# Reshaping a minibinder for a restriction enzyme domain

The surface this minibinder covers is made of two helical stretches and the loops beside them. Valine, isoleucine and phenylalanine side chains form a hydrophobic patch, with charged residues and exposed backbone nearby. It belongs to a bacterial target annotated as a Type I restriction enzyme R protein N-terminal domain-containing protein.

Target sequence: MIDTSGHHIVYGELRDYLTGHVLPDTDDERVRQALARRLVEQLGYAREELEPRLTIDSCYNNIRVQTLIELTARIAGRRLFILRYGPGSLVTRENAAVAAARVLEPAYRIPLAIVTNGRDAELLETARGKVLATGMDCIPDRARAGELVRECVFEPFADAEKRDQALRILNVFDVEVCCFGSSCRPQPHDPSDHAAPPGAVDHLQ

Starting binder, 83 residues: RKKKLIEEIYKLLEKLIKEMKKDGDSDFGITELKLFEEIIKDFPNEEDMAIYFIKFFQRHFDSPPVKKLIREIIKLAVEYLVD

In silico complex, binder last:
Amino acid sequence: MIDTSGHHIVYGELRDYLTGHVLPDTDDERVRQALARRLVEQLGYAREELEPRLTIDSCYNNIRVQTLIELTARIAGRRLFILRYGPGSLVTRENAAVAAARVLEPAYRIPLAIVTNGRDAELLETARGKVLATGMDCIPDRARAGELVRECVFEPFADAEKRDQALRILNVFDVEVCCFGSSCRPQPHDPSDHAAPPGAVDHLQ
Amino acid sequence: RKKKLIEEIYKLLEKLIKEMKKDGDSDFGITELKLFEEIIKDFPNEEDMAIYFIKFFQRHFDSPPVKKLIREIIKLAVEYLVD
């Protein structure tokens, strides 16, 4: 039952399904790639409608955290939902997913957020953080996404205090902690350790 | 208000421990919660306490039998952290 998420087996390299970039081949990355493939090949999204690996930066108490958003779906020119992947518990990931959806797009609050561990999922509305549906089938197919983009409200999320609260949530939830209570946090001098996996340049293969 | 939020967290932690004992959950998780209850009064930084608490739940409850209680605890911890 002990979570050792800071330690994982690297099997080699794989190419990101959407961008072609080389990434470490890990169990988690295999699930992320399967999720992207599912959206395109099974759920009908065009590759151009999916924005992989967008980032949100936060810094509090000299701790710099980069939040990685696995997938963002842009439908009819607007970001309809984000999808966050994490192994294990979904309930503990709800607040960070909602917070990310609230601040990722500067012009408006992204109306939907999805959290998944690859075997189960939750669809949340981001105005109040309410869970709307559960199960892998709650991830909308492309036809349903077209309906949702016309139904959802894309309100500005401009309140500076609420935006700061959302960034604070991301800073806390996405900070990397190696052990229960141990100081595995990076020092403030060089915070690049939490960057996305290497291999972002597609000509490295 | 902050004291009231902390008192509510304590109540939910005790309820969670009771539910975990009924469910036969790992002694490690229950032991860590009991240790946490003993030391949170002496935590020098409430923010670090909240971070530690949130990460504990993320690590130890990947398929929790008491999901509703955990959601409630996380909600209170978040409210405390951002307020």
């Amino acid at each position: 039952m002990i979570d050792t998420s800071g330690h994982h087996i690297v099997y080699g390299e794989l190419r990101d399904y959407l961008t072609g970039h080389v990434l470490p081949d890990t169990d988690d990355e295999r699930v992320r790639q399967a999720l992207a493939r599912r959206l395109v090949e099974q759920l009908g999204y065009a590759r151009e409608e999916l924005e992989p690996r967008l980032t949100i930066d936060s810094c509090y108490n000299n701790i710099r955290v980069q939040t990685l958003i696995e997938l963002t779906a842009r439908i009819a020119g607007r970001r309809l939902f984000i999808l966050r992947y994490g192994p294990g518990s979904l309930v503990t990931r709800e607040n960070a997913a909602v917070a990310a959806a609230r601040v990722l797009e500067p012009a408006y609050r992204i109306p939907l957020a999805i959290v998944t561990n690859g075997r189960d999922a939750e669809l949340l509305e981001t105005a109040r953080g309410k869970v709307l549906a559960t199960g892998m089938d709650c991830i909308p197919d492309r036809a349903r996404a077209g309906e949702l983009v016309r139904e959802c409200v894309f309100e500005p999320f401009a309140d500076a205090e609420k935006r700061d609260q959302a960034l604070r949530i991301l800073n806390v939830f996405d900070v990397e902690v190696c052990c229960f209570g141990s100081s595995c946090r990076p020092q403030p001098h060089d915070p690049s350790d939490h960057a996305a996996p290497p291999g972002a340049v597609d000509h490295l293969q | 208000r902050k004291k009231k939020l902390i008192e509510e967290i304590y109540k939910l932690l005790e309820k969670l421990i009771k539910e975990m004992k009924k469910d036969g959950d790992s002694d490690f998780g229950i032991t860590e919660l009991k240790l946490f209850e003993e030391i949170i009064k002496d935590f020098p930084n409430e923010e670090d306490m909240a971070i530690y608490f949130i990460k504990f739940f993320q690590r130890h409850f990947d398929s929790p039998p008491v999901k509703k209680l955990i959601r409630e605890i996380i909600k209170l911890a978040v409210e405390y952290l951002v307020d």

All structures and outcomes here are computed rather than measured, so real binding may differ.

The binder docks through helices 3 and 4 and the loop between them. Each mutant is built on, and compared with, the best design so far: the incumbent.

## E32W/K55V/P64H

The binder's K55, in helix 3, rests against target F173 and V175 and hydrogen-bonds to their backbone. E32 in helix 2 and P64 in the loop make no consistent contact.

In the prediction, E32W/K55V/P64H appears to compromise binding severely, and no reliable docking emerges. Valine cannot supply lysine's side-chain hydrogen bonds, a plausible cause, though the other substitutions may contribute.

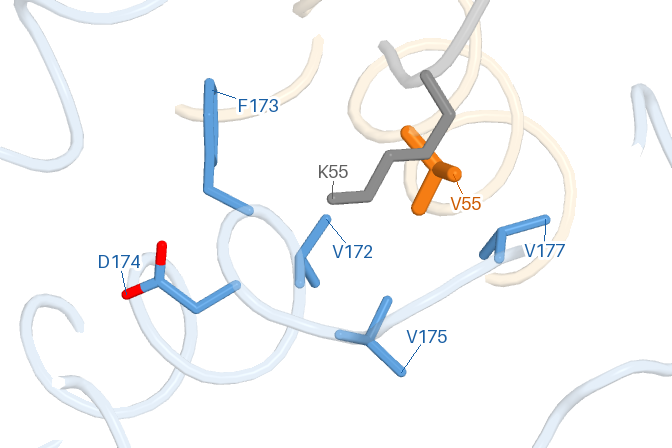
K55V, with the mutant overlaid on the earlier pose, shows the old side chain in gray, the new in orange, and target V172, F173, D174, V175 and V177 in blue. Only one of the repeated predictions is pictured each time, with dashes for its possible hydrogen bonds; the text goes by what most predictions agree on, which may be fewer bonds.

## D42T

The binder's D42 sits in a loop and has no regular partner on the target. The computed verdict on D42T is neutral, so the starting design stays. Threonine finds no partner either, suggesting that this charge matters little to the interface.

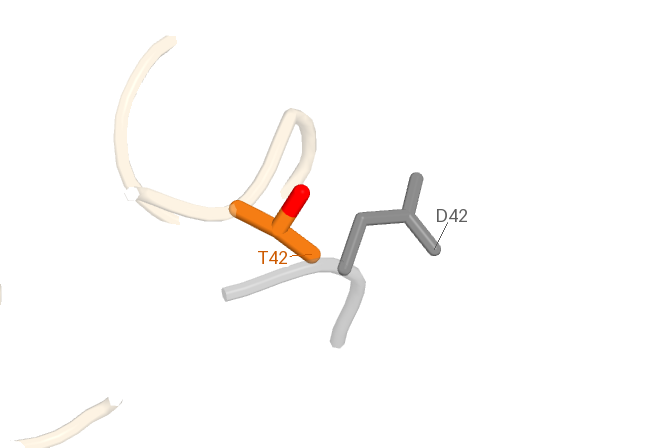
D42T, with no target residue near enough to draw.

## S63T

The binder's S63 lies between helices 3 and 4, without a stable target contact. Carrying S63T, the binder forms a predicted interaction stronger than the incumbent's, and the substitution is kept.

T63 does not engage the target either. However, binder Q58 gains a backbone-to-backbone hydrogen bond with target S89, and binder D62 trades packing against target G88 for a hydrogen bond to the backbone of target L90. Threonine's branched side chain may steer the loop into a more suitable shape.

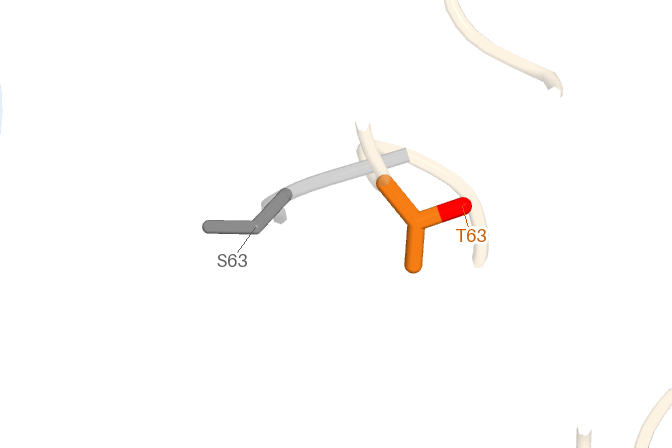
S63T, with the old binder overlaid on the new pose and no target residue in drawing range.

## F36L/P64D/I74L

The binder's I74, in helix 4, touches target T92 and F173, while F36 in helix 2 and P64 hold no lasting contact. With F36L/P64D/I74L in place, the modelled binder appears to outbind the incumbent, and replaces it.

The binder shifts, with L74 keeping only target T92 and neither L36 nor D64 engaging. Binder I54 and K55 both gain contact with target V172, although K55 loses target V177 and binder Q58 loses its new bond and its packing against target T92. Better seating of helix 3 could explain the gain, but no single substitution can claim it.

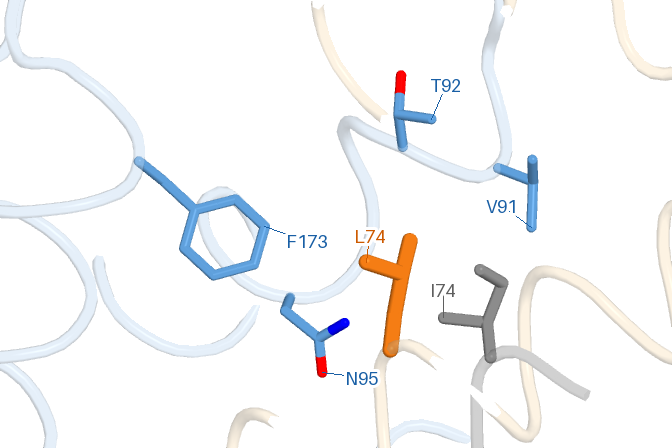
I74L beside target V91, T92, N95 and F173.

## F61V/D62K

In the binder's loop, F61 only grazes target S89 and T92, and D62 brushes target G88 and S89. With F61V/D62K, the binder likely ranks above the incumbent in predicted binding, and both substitutions carry forward.

The pose adjusts again. V61 settles against target S89 and T92, and the backbone of K62 hydrogen-bonds to that of S89. The smaller valine may let the loop fit more closely, and the new bond does not directly use lysine's charge.

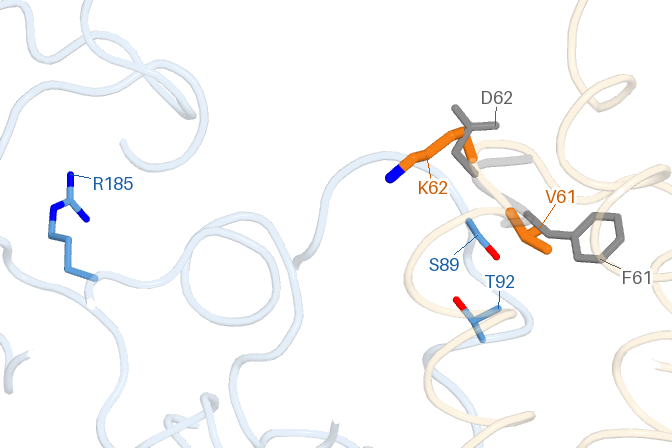
F61V and D62K with target S89, T92 and R185.

## L69I/Y80L/L81I

All three positions are in binder helix 4, but only L81 has a regular partner, target V172. Incorporating L69I/Y80L/L81I is expected to boost affinity, making this mutant the incumbent.

I81 reaches target I169 as well as V172, while I69 and L80 stay out of the interface. Isoleucine's branching may fit this hydrophobic pair better, although the other two substitutions could help through the binder's own fold.

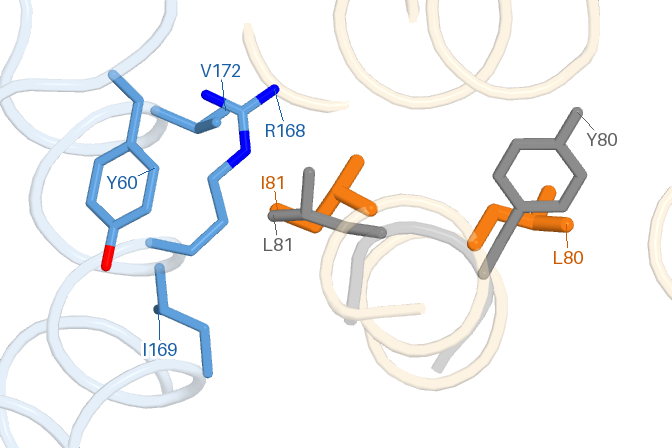
L81I and Y80L with target Y60, R168, I169 and V172.

## F57L/V61A/V82T

The binder's F57, in helix 3, skims target T92. Its V61 leans on target S89 and T92, and its V82, in helix 4, on target Q165 and I169. As modelled, F57L/V61A/V82T appears to compromise binding and is dropped.

L57 still skims T92, while A61 exchanges its packing for a backbone hydrogen bond to S89. T82 keeps its partners and adds target R168, and new contacts form elsewhere with target S182 and C184. These gains may not repay the lost loop packing or the placement of a hydroxyl near hydrophobic I169.

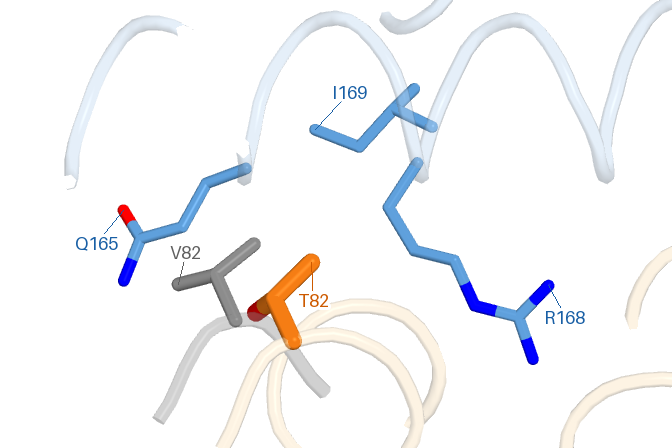
V82T next to target Q165, R168 and I169.

## I54V/K55H/V82T

In helix 3, binder I54 covers target V172 and F173, while binder K55 hydrogen-bonds to the backbone of target V172, F173 and V175 and touches V177. Binder V82 meets target Q165 and I169. The predicted effect of I54V/K55H/V82T on binding is unfavorable, so the incumbent stands.

In a shifted pose, T82 keeps its partners, V54 loses V172, and H55 merely rests against target E176. Histidine is probably too short to reproduce lysine's bonds, but that cost cannot be separated from the others.

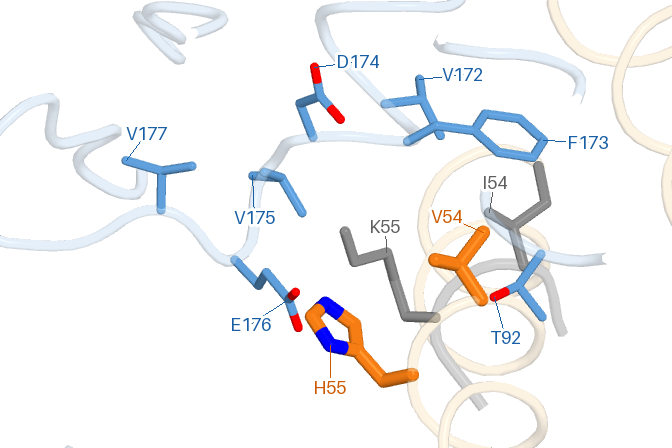
K55H and I54V with target T92 and the stretch from V172 to V177.

## I54V

Here the only change is to binder I54, which spans target V172 and F173. Carrying I54V, the binder forms a computed interaction weaker than the incumbent's, and isoleucine stays.

V54 reaches only F173. As the binder moves, its K55 loses the bond to target V172 and its Q58 stops packing against F173, though some contacts appear elsewhere. One extra carbon at position 54 seems to help position the neighboring side chains too.

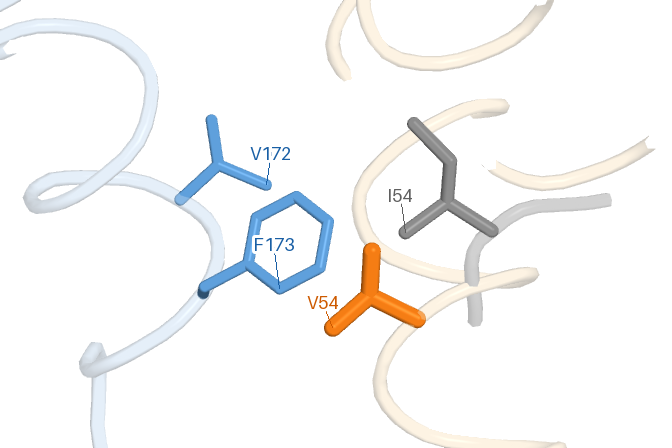
I54V facing target V172 and F173.

## I54V/R59K/H60N

This mutant again shortens I54, the binder's contact with target V172 and F173, and also changes R59 and H60, helix 3 residues without stable target partners. With I54V/R59K/H60N in place, the binder is predicted to underperform the incumbent and is set aside.

K59 and N60 remain unengaged. The pose shifts, V54 and K55 again lose target V172, and binder Q58 moves from target F173 to T92. I54V alone could account for the decline.

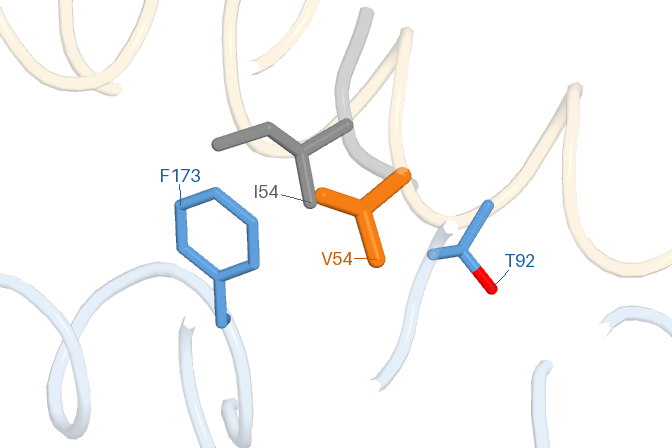
I54V near target T92 and F173, with the old binder overlaid on the new pose.

## F57T/V61H/V82H

Binder F57 lightly touches target T92, binder V61 sits against target S89 and T92, and binder V82 against target Q165 and I169. With F57T/V61H/V82H, predicted binding likely ranks far below that of the incumbent.

T57 makes only glancing contact, H61 moves to target G88, and H82 adds a hydrogen bond to the backbone of Q165. The displaced binder gains some contacts, but its I54 and K55 let go of target V172. Replacing three hydrophobic side chains with more polar ones may unseat helix 3.

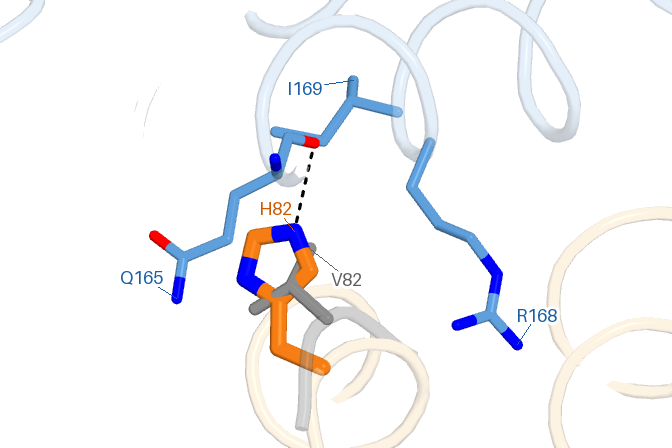
V82H alongside target Q165, R168 and I169.

## I81S

Near the end of helix 4, binder I81 lies across target I169 and V172. Incorporating I81S is expected to reduce affinity sharply, and the mutant has no dependable bound arrangement. Small, polar serine presumably cannot cover this hydrophobic pair, and here the loss traces to a single substitution.

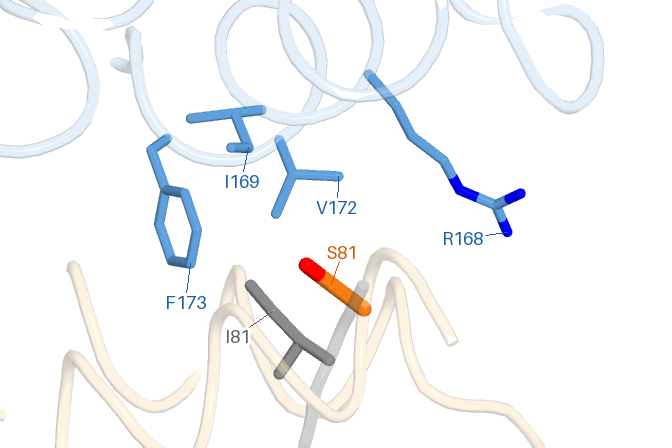
I81S with target R168, I169, V172 and F173.

## F57E/V78I

Binder F57 just reaches target T92, whereas binder V78, in helix 4, nestles among target N95, I169 and F173. By computation, F57E/V78I appears to compromise binding badly.

The binder docks differently, yet I78 retains the same partners and E57 loses only a marginal contact. These local contacts do not explain so large a drop. Phenylalanine may support the binder's own packing in a way that glutamate cannot.

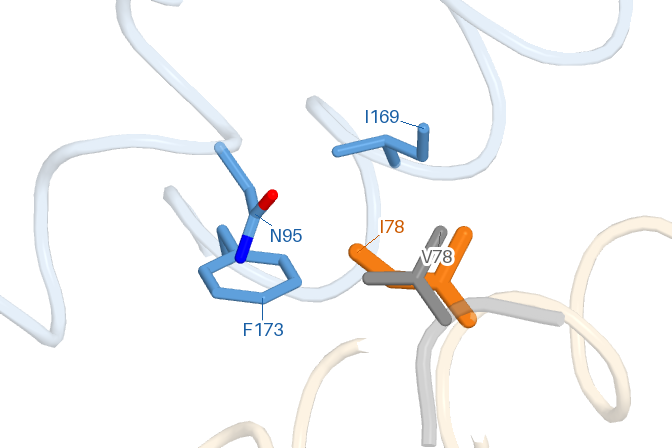
V78I among target N95, I169 and F173.

## E47D/V78F/I81Y

Binder E47, in helix 3, forms a salt bridge with target R168. Binder V78 touches target N95, I169 and F173, and binder I81 touches target I169 and V172. For E47D/V78F/I81Y, the predicted effect on binding is about neutral, and the incumbent remains.

D47 loses the salt bridge and F78 loses F173. Y81 gives up I169 but keeps V172, and its backbone hydrogen-bonds to R168. The shifted pose brings other losses and gains, including a salt bridge from binder K55 to target E176, which may balance out.

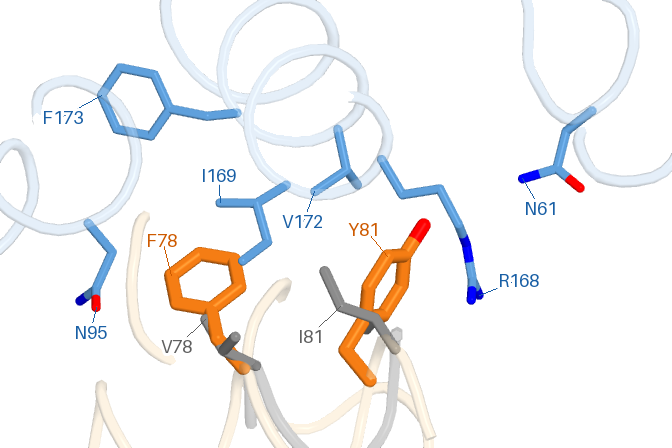
V78F and I81Y with target N61, N95, R168, I169, V172 and F173.

## R71W

The binder's R71, in helix 4, lies against target V91 and forms a salt bridge with target E94. Carrying R71W, the binder forms a predicted interaction far weaker than the incumbent's, with no convincing placement on the target. Tryptophan cannot pair with E94's charge, and its rigid rings may fit poorly where flexible arginine lies.

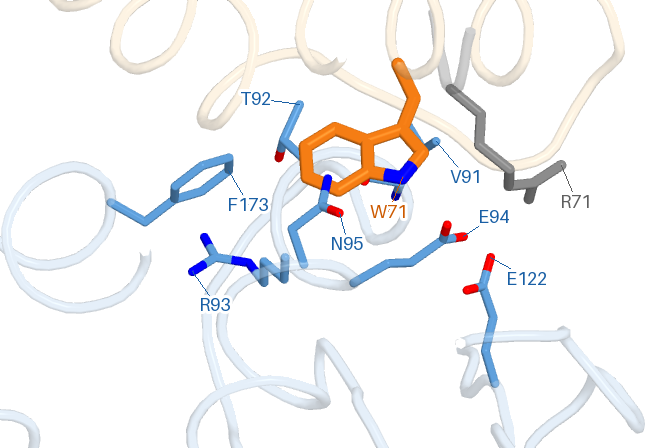
R71W, with the mutant overlaid on the earlier pose, near target residues including V91, E94 and N95.

## What this target wants from a binder

The best design is the incumbent established by L69I/Y80L/L81I. It carries F36L/F61V/D62K/S63T/P64D/L69I/I74L/Y80L/L81I and is predicted to bind far better than the start, with a confidently modelled interface.

Final sequence: RKKKLIEEIYKLLEKLIKEMKKDGDSDFGITELKLLEEIIKDFPNEEDMAIYFIKFFQRHVKTDPVKKIIREILKLAVELIVD

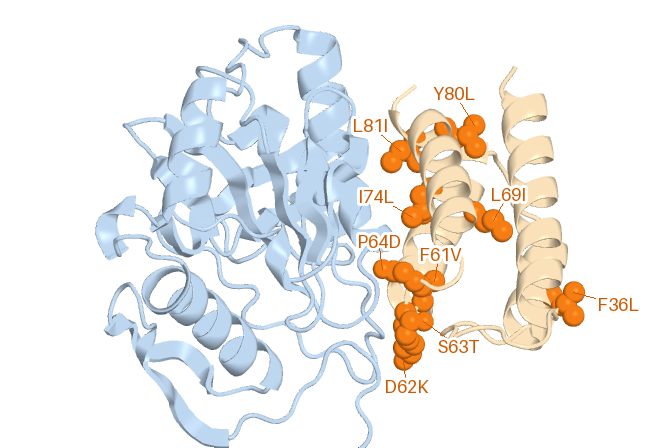
The final complex, with the target pale blue, the binder pale orange and side chains that differ from the start as orange spheres.

On binder helix 3, the predictions favor isoleucine at 54 to span target V172 and F173, and lysine at 55 to reach the adjacent backbone. Binder I51 and Q58 flank this pair.

In the binder's loop, they favor compact, hydrophobic V61 together with K62 and T63, which lets the backbone pair with target S89. Binder D64, unengaged when introduced, ends up hydrogen-bonding to target S89 and the backbone of L90 and V91, though near the like charge of target E122.

On binder helix 4, they favor arginine at 71, opposite target V91 and E94, and hydrophobic side chains at 78, 81 and 82 around target I169. Aromatics at 78 and 81 are tolerated in one combination, without gain.

The clearest things to avoid are shortening I54, making position 81 small and polar, and replacing R71 with tryptophan. Mutants that replace K55, F57, V61 or V82 also have weaker predicted binding, but each carries several substitutions, so those warnings are less certain.